# Side-chain swaps in a nanobody against dynein light chain Tctex-type 1

Target, dynein light chain Tctex-type 1: MTGMEEYHNGNEGSFNSEEADNIVKECIENVVGGDDYSQSQVNKWTASIVERCLTQLVKQGKPYKYIVTCAVMQKTGAGLHTANSCYWDTAMDGSCTVRWENRTMYCVVSVFAVAIA

Starting nanobody, numbered sequentially: ELQLVESGGGLVQAGGSLTVSCAASGFTGKILKMGWSRQAPGKERELVAAIDDDGDTNYADTVKGRFTISRDNAKNTLYLQMNSLKPEDTAMYYCAAIAIELFGGIASTEHYWGQGTQVTVSG

Backbone model:
């Protein structure tokens, strides 16, 4: 416990993947919106997406440390396949992966939430 | 490494006021949230107040209207103005921060806290 988590009775320890999913989707939309893929912008976009995701996740006040990854890939006809595997506490820890796309690019964001005491 | 150093604690009479400060140093990344927690003898540590990077504040019900959290970004210093102090406010007050860390393209949150400053309210 870091002392800044908002404490609730009962079920605050459970990771809510649906909430995290929605946060991530909004973060992606806010950064790239309706823009087409741009090689000059992609480094800025990935940095902004991970920062926004962490900012919004921390605002929830839940007792987690977070790790966020973001990959952006231009649509060129090649496929993008990703996988994650974790060795952790399945009752307390959680994750979500959002696979977002528009006409010109893919964006894959993974959130890992590690419960803290 | 982010270092947090509290100051300004002391002995004050009930009904009085006191400001505690927390200086942040040794870190060049982004701080997402800072706050104050307190721990009285025999009690669990509890959140007192927090402020995030866009200035939104959150207070424990027991201090609303009496305490004000603020942040001076130029000095990288967090403040807690405590008014109308009660004996129940007696505790060790700890500064805390949540910051972004980057490790080879992975972003994560890291949590920091200070050693604390004692506030004692008599009367």
């Amino acid at each position: 416990m870091t002392g800044m988590e908002e404490y609730h009775n009962g079920n605050e320890g459970s990771f809510n993947s649906e909430e995290a999913d929605n946060i991530v989707k909004e973060c992606i939309e806010n950064v790239v919106g309706g823009d087409d893929y741009s090689q000059s912008q992609v480094n800025k976009w990935t940095a902004s997406i991970v920062e926004r995701c962490l900012t919004q996740l921390v605002k929830q006040g839940k007792p987690y440390k977070y790790i966020v990854t973001c990959a952006v890939m231009q649509k060129t006809g090649a496929g993008l396949h990703t996988a994650n595997s974790c060795y952790w506490d399945t009752a307390m820890d959680g994750s979500c992966t959002v696979r977002w796309e528009n006409r010109t690019m893919y964006c894959v964001v993974s959130v890992f939430a590690v419960a803290i005491a | 490494e982010l270092q947090l150093v509290e100051s300004g604690g002391g002995l004050v009479q009930a009904g009085g006021s006191l400001t505690v400060s927390c200086a942040a140093s040794g870190f060049t990344g982004k701080i997402l949230k800072m706050g104050w927690s307190r721990q009285a003898p025999g009690k669990e540590r509890e959140l007192v107040a927090a402020i995030d990077d866009d200035g939104d504040t959150n207070y424990a019900d027991t201090v609303k209207g009496r305490f004000t959290i603020s942040r001076d970004n130029a000095k990288n210093t967090l403040y807690l103005q405590m008014n109308s102090l009660k004996p129940e406010d007696t505790a060790m007050y700890y500064c805390a921060a949540i910051a972004i860390e980057l490790f080879g393209g992975i972003a994560s949150t890291e949590h920091y806290w200070g050693q604390g400053t004692q506030v004692t309210v008599s009367g």

All structures here were predicted, and every binding outcome was computed from them rather than measured.

## K30R, I98E and T109W

With K30R, I98E and T109W, the modelled interface deteriorated sharply from the starting design, and no reliable pose emerged. Binder K30 had formed a salt bridge with target E51, I98 had touched target M4 and V58, and T109 had hydrogen-bonded to the backbone of target Y66. Charge in a hydrophobic patch or tryptophan's bulk may have been responsible, but no swap was isolated.

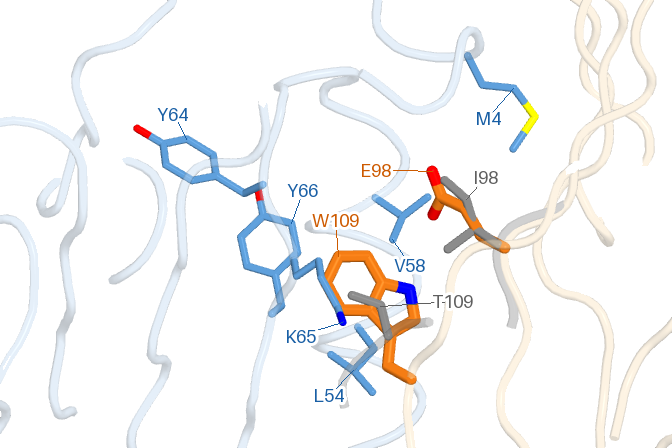
T109W and I98E overlaid on the earlier pose, with old side chains gray, new ones orange, and target residues including M4, V58 and Y66 blue. These views use one predicted model apiece and draw its polar contacts as dashes; the text counts only contacts that most of the models share.

## I106T, S108Y and H111Y

The mutant combining I106T, S108Y and H111Y was predicted to bind more tightly and became the best design so far. Binder positions 106 and 108 kept their respective target partners, T69 and I67. Histidine 111 had touched target T2 and I116, whereas tyrosine lay against M4, K65 and I116 and hydrogen-bonded to the Y64 backbone. That broader contact may have helped, although the swaps shared the credit. Elsewhere, binder W113 reached target M4, and binder D52 lost its salt bridge to target K59.

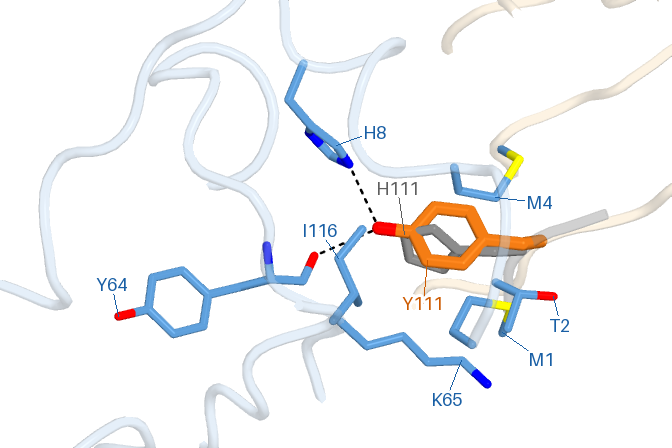
H111Y among target T2, M4, Y64, K65 and I116.

## A50L, I100K and G105E

Together, A50L, I100K and G105E were predicted to impair binding severely. Binder I100 had rested against target E51 and L54, while A50 and G105 had made little or no contact. Lysine may have suited the L54 surface poorly, but without a dependable pose the cause remained open.

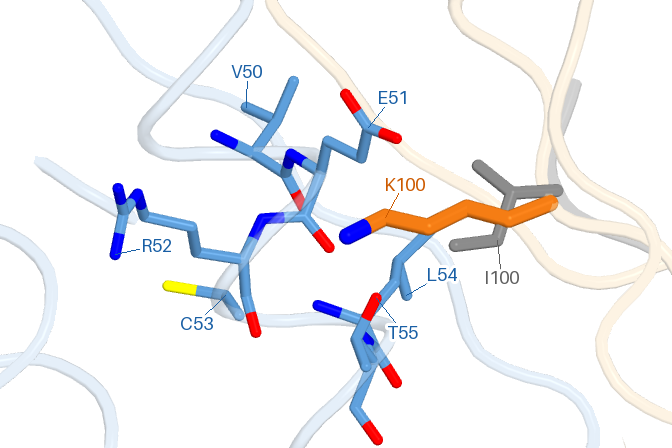
I100K overlaid on the earlier pose near target E51 and L54.

## Y111D

The predicted effect of Y111D was strongly negative, leaving the binder's placement uncertain. The swap removed the ring that had lain against target M4, K65 and I116, a largely nonpolar surface that a short, charged aspartate probably could not cover.

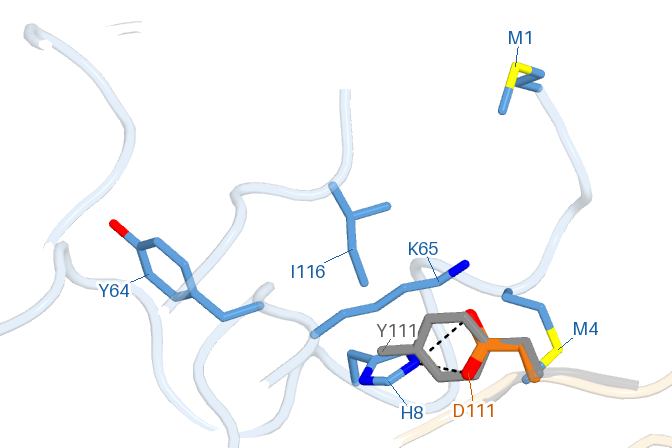
Y111D beside target M4, K65 and I116.

## D54Q

The D54Q mutant was predicted to bind more weakly. Aspartate had formed a salt bridge with target K59, which neutral glutamine only grazed, suggesting that the charge mattered.

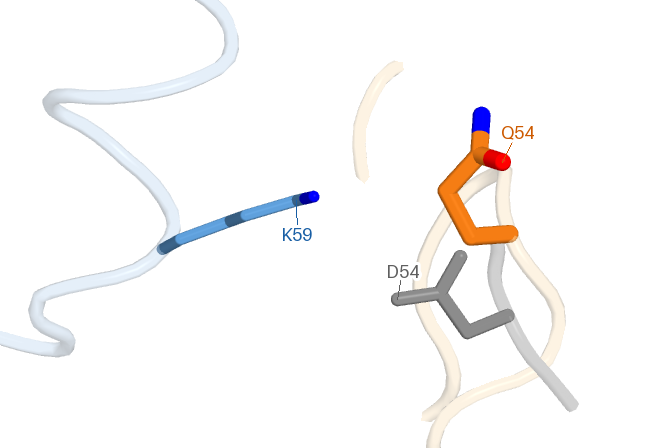
D54Q beside target K59.

## T109K

T109K made the modelled interface deteriorate greatly, with no trustworthy pose. Threonine had fitted against target L54 and Y66 and hydrogen-bonded to the Y66 backbone through both main chain and side chain. A long, charged lysine presumably could not reproduce that close fit.

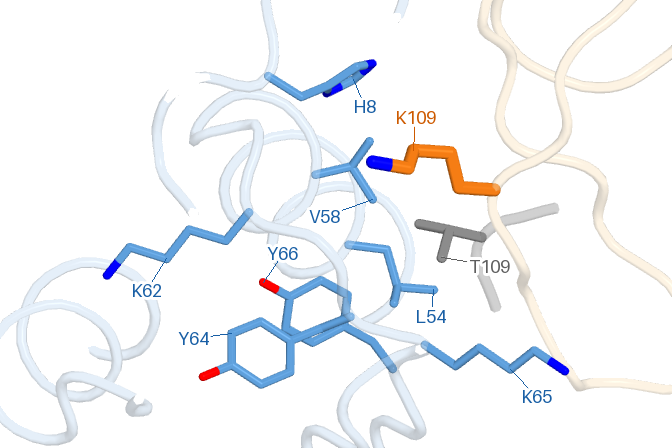
T109K near target L54, K65 and Y66.

## I98L, L102I and E110R

Combining I98L, L102I and E110R had a large negative predicted effect, and the pose was unresolved. Binder I98 had touched target M4, L102 had lacked a steady partner, and E110 had paired with target K65. Reversing the charge beside that lysine was a plausible cause, though not separated from the other swaps.

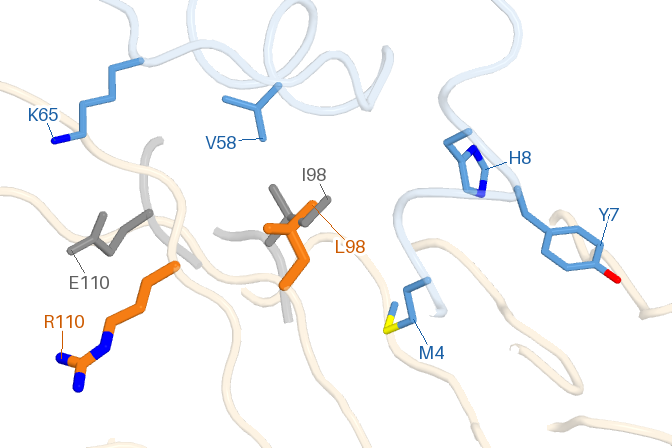
I98L and E110R with target M4, V58 and K65.

## D53G, A96L and G105L

The mutant carrying D53G, A96L and G105L was predicted to bind far more weakly and could not be placed reliably. Binder A96 had sat against target M4, while D53 had skimmed target K59, and G105 the target strand from V68 to C70. Either leucine may have crowded a site suited to a small residue.

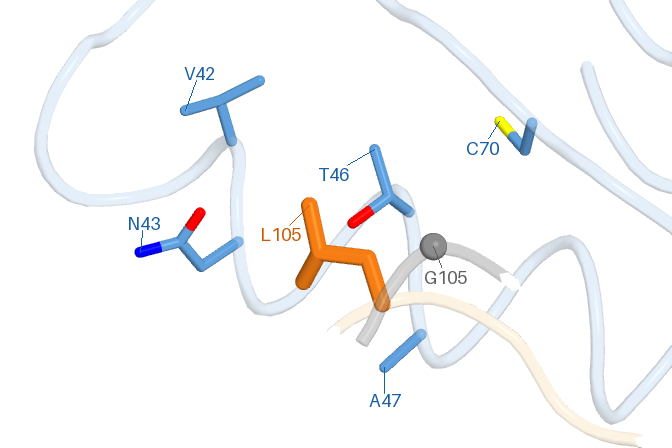
G105L overlaid on the earlier pose near target T46, A47 and C70.

## E110Y

E110Y alone was predicted to impair binding greatly, yielding no credible pose. Tyrosine could not replace glutamate's salt bridge to target K65, so lost charge, added bulk or both probably contributed.

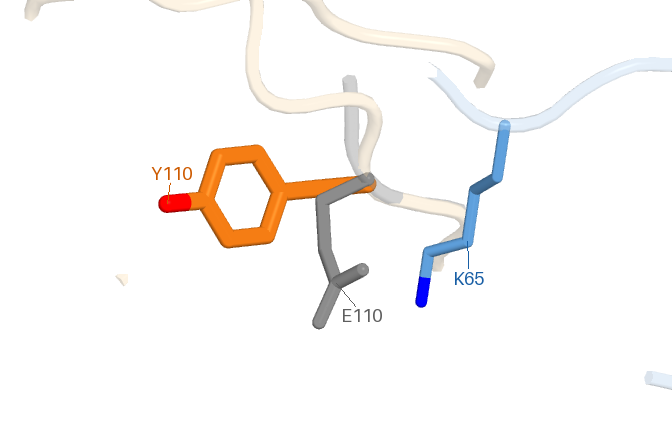
E110Y overlaid on the earlier pose beside target K65.

## D52Y, E101R and T106V

The modelled interface improved with D52Y, E101R and T106V, and all were carried forward. Binder D52 had lacked a steady contact, but Y52 lay against target V58 and K59 and hydrogen-bonded to E6. Position 101 remained unengaged, and V106 touched target T69 more lightly than threonine had. Binder K33 also gained a hydrogen bond to the target M4 backbone, and binder D56 a salt bridge to target K59. The tyrosine's ring and hydroxyl offered a likely explanation, although it was not tested alone.

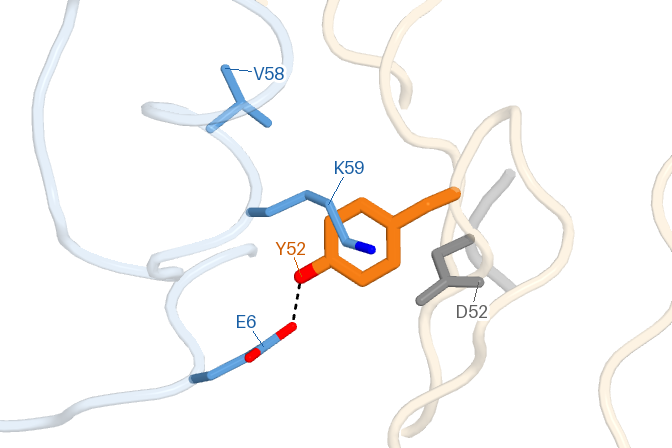
D52Y with target E6, V58 and K59.

## K30T

For K30T, the predicted effect was strongly negative, and no settled pose emerged. Lysine had supplied both packing and a salt bridge to target E51, which short, neutral threonine presumably could not match.

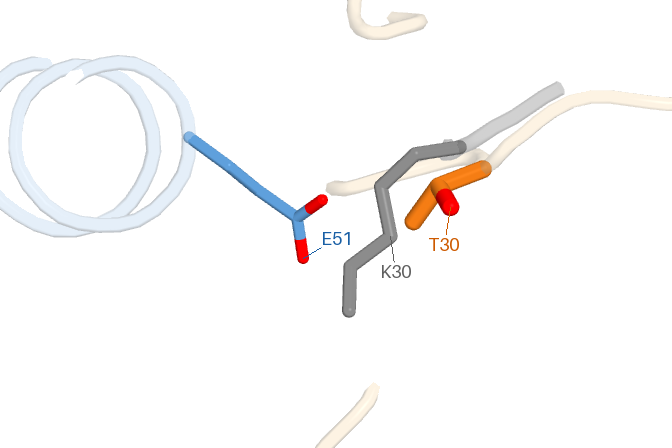
K30T overlaid on the earlier pose beside target E51.

## N58R, I100L and A107F

N58R, I100L and A107F were jointly predicted to impair binding. Binder position 58 exchanged its hydrogen bond to target E6 for a salt bridge and reached the target K59 backbone. F107 kept alanine's contacts with target V50 and V68, while L100 retained target E51 but lost L54. Poorer hydrophobic fit may have outweighed the new polar contacts.

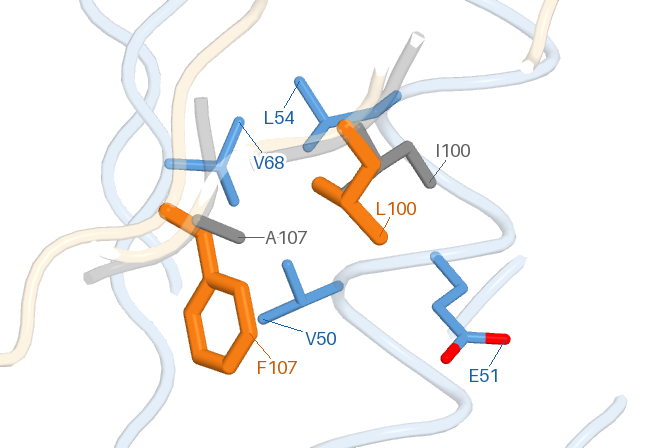
A107F and I100L with target V50, E51, L54 and V68.

## L102G

L102G was predicted to improve binding and gave the best design so far. Neither residue contacted the target steadily. Nearby, however, binder G105 gained a backbone hydrogen bond with target C70, and binder V106 settled against target T69, although the salt bridge from binder E110 to target K65 disappeared. Glycine's flexibility may have let CDR3 pair further along the target strand.

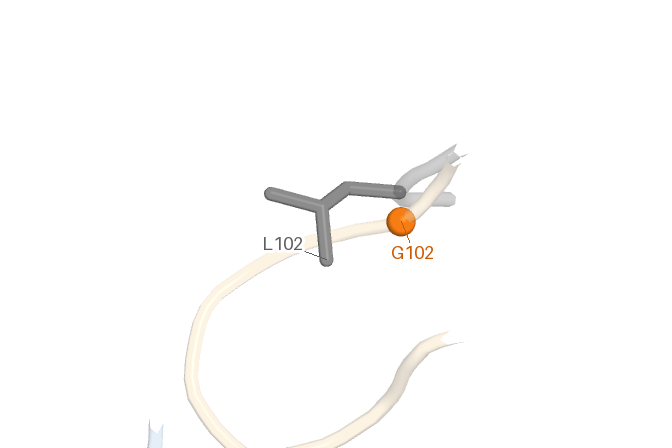
L102G, with no target residue close enough to draw.

## F103G

With F103G, the nanobody was predicted to bind more tightly, and the swap was kept. The position had no lasting target contact before or after, but binder E110 regained its salt bridge to target K65. The benefit was probably indirect, perhaps through a more relaxed turn in CDR3.

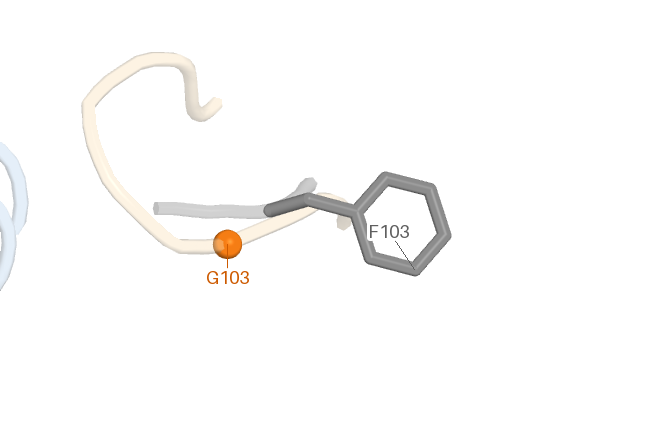
F103G, with no target residue near enough to show.

## K30N, L32I and E110Y

The modelled interface deteriorated sharply with K30N, L32I and E110Y, leaving no reliable pose. These swaps removed the charged partners of target E51 and K65 and reshaped a side chain that had rested on target L54, T55 and V58. The result agreed with the earlier K30T and E110Y mutants, while the contribution of L32I stayed unknown.

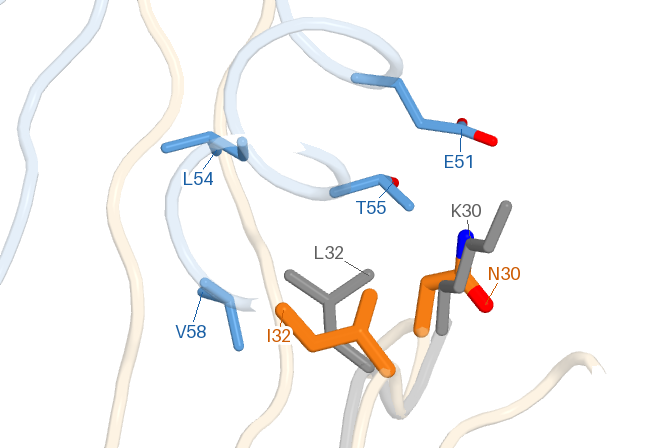
L32I and K30N overlaid on the earlier pose with target E51, L54, T55 and V58.

## A96K

The A96K mutant was predicted to bind much more weakly. Lysine formed salt bridges with target E5 and E6 but gave up alanine's contact with target M4. Binder K33 also lost its hold on M4, and binder S37 switched its hydrogen bond from the target G3 backbone to E5. The new charge pairs apparently did not compensate for disturbing the target's N-terminal segment.

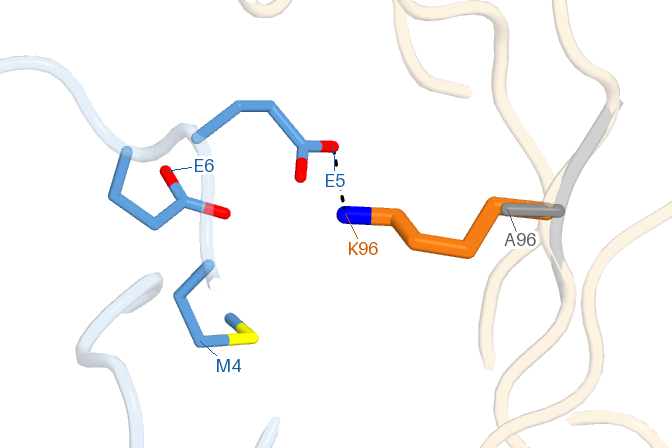
A96K with target M4, E5 and E6.

## The resulting design and what the predictions favored

The best design overall was the F103G mutant, which differed from the start by D52Y, E101R, L102G, F103G, I106V, S108Y and H111Y. Its interface was confidently modelled, and it was predicted to bind far more tightly than the starting nanobody.

Final sequence: ELQLVESGGGLVQAGGSLTVSCAASGFTGKILKMGWSRQAPGKERELVAAIYDDGDTNYADTVKGRFTISRDNAKNTLYLQMNSLKPEDTAMYYCAAIAIRGGGGVAYTEYYWGQGTQVTVSG

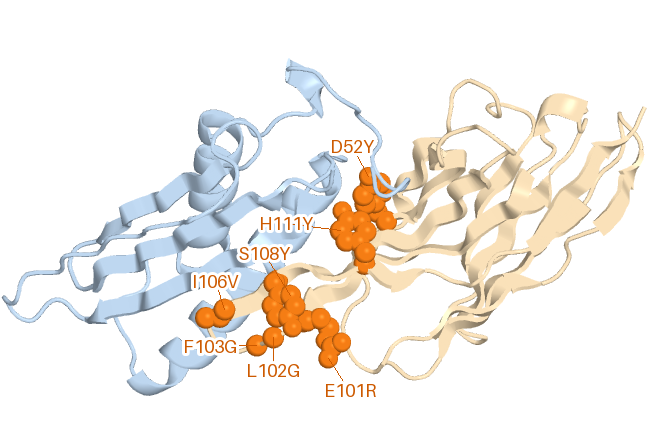
The final complex, with the target pale blue, the binder pale orange and side chains changed from the start shown as orange spheres.

The predictions favored a CDR3 that paired with the target strand, joining the backbones of binder G105, A107 and T109 to target C70, V68 and Y66. Glycines at binder positions 102 and 103 appeared to support this arrangement. Nonpolar binder residues L32, A96, I98 and I100 covered target M4 and the helix face around L54 and V58, while tyrosines at 52 and 111 combined packing with hydrogen bonds. Charges were best matched, with binder K30 facing target E51, binder D54 and D56 facing target K59, and binder E110 facing target K65.

The models argued against removing those charges at positions 30, 54 and 110, or introducing lysine at 96 or 109 or aspartate at 111. Less certainly, because the swaps came in groups, they also disfavored charge at 98 and 100 and bulk at 105.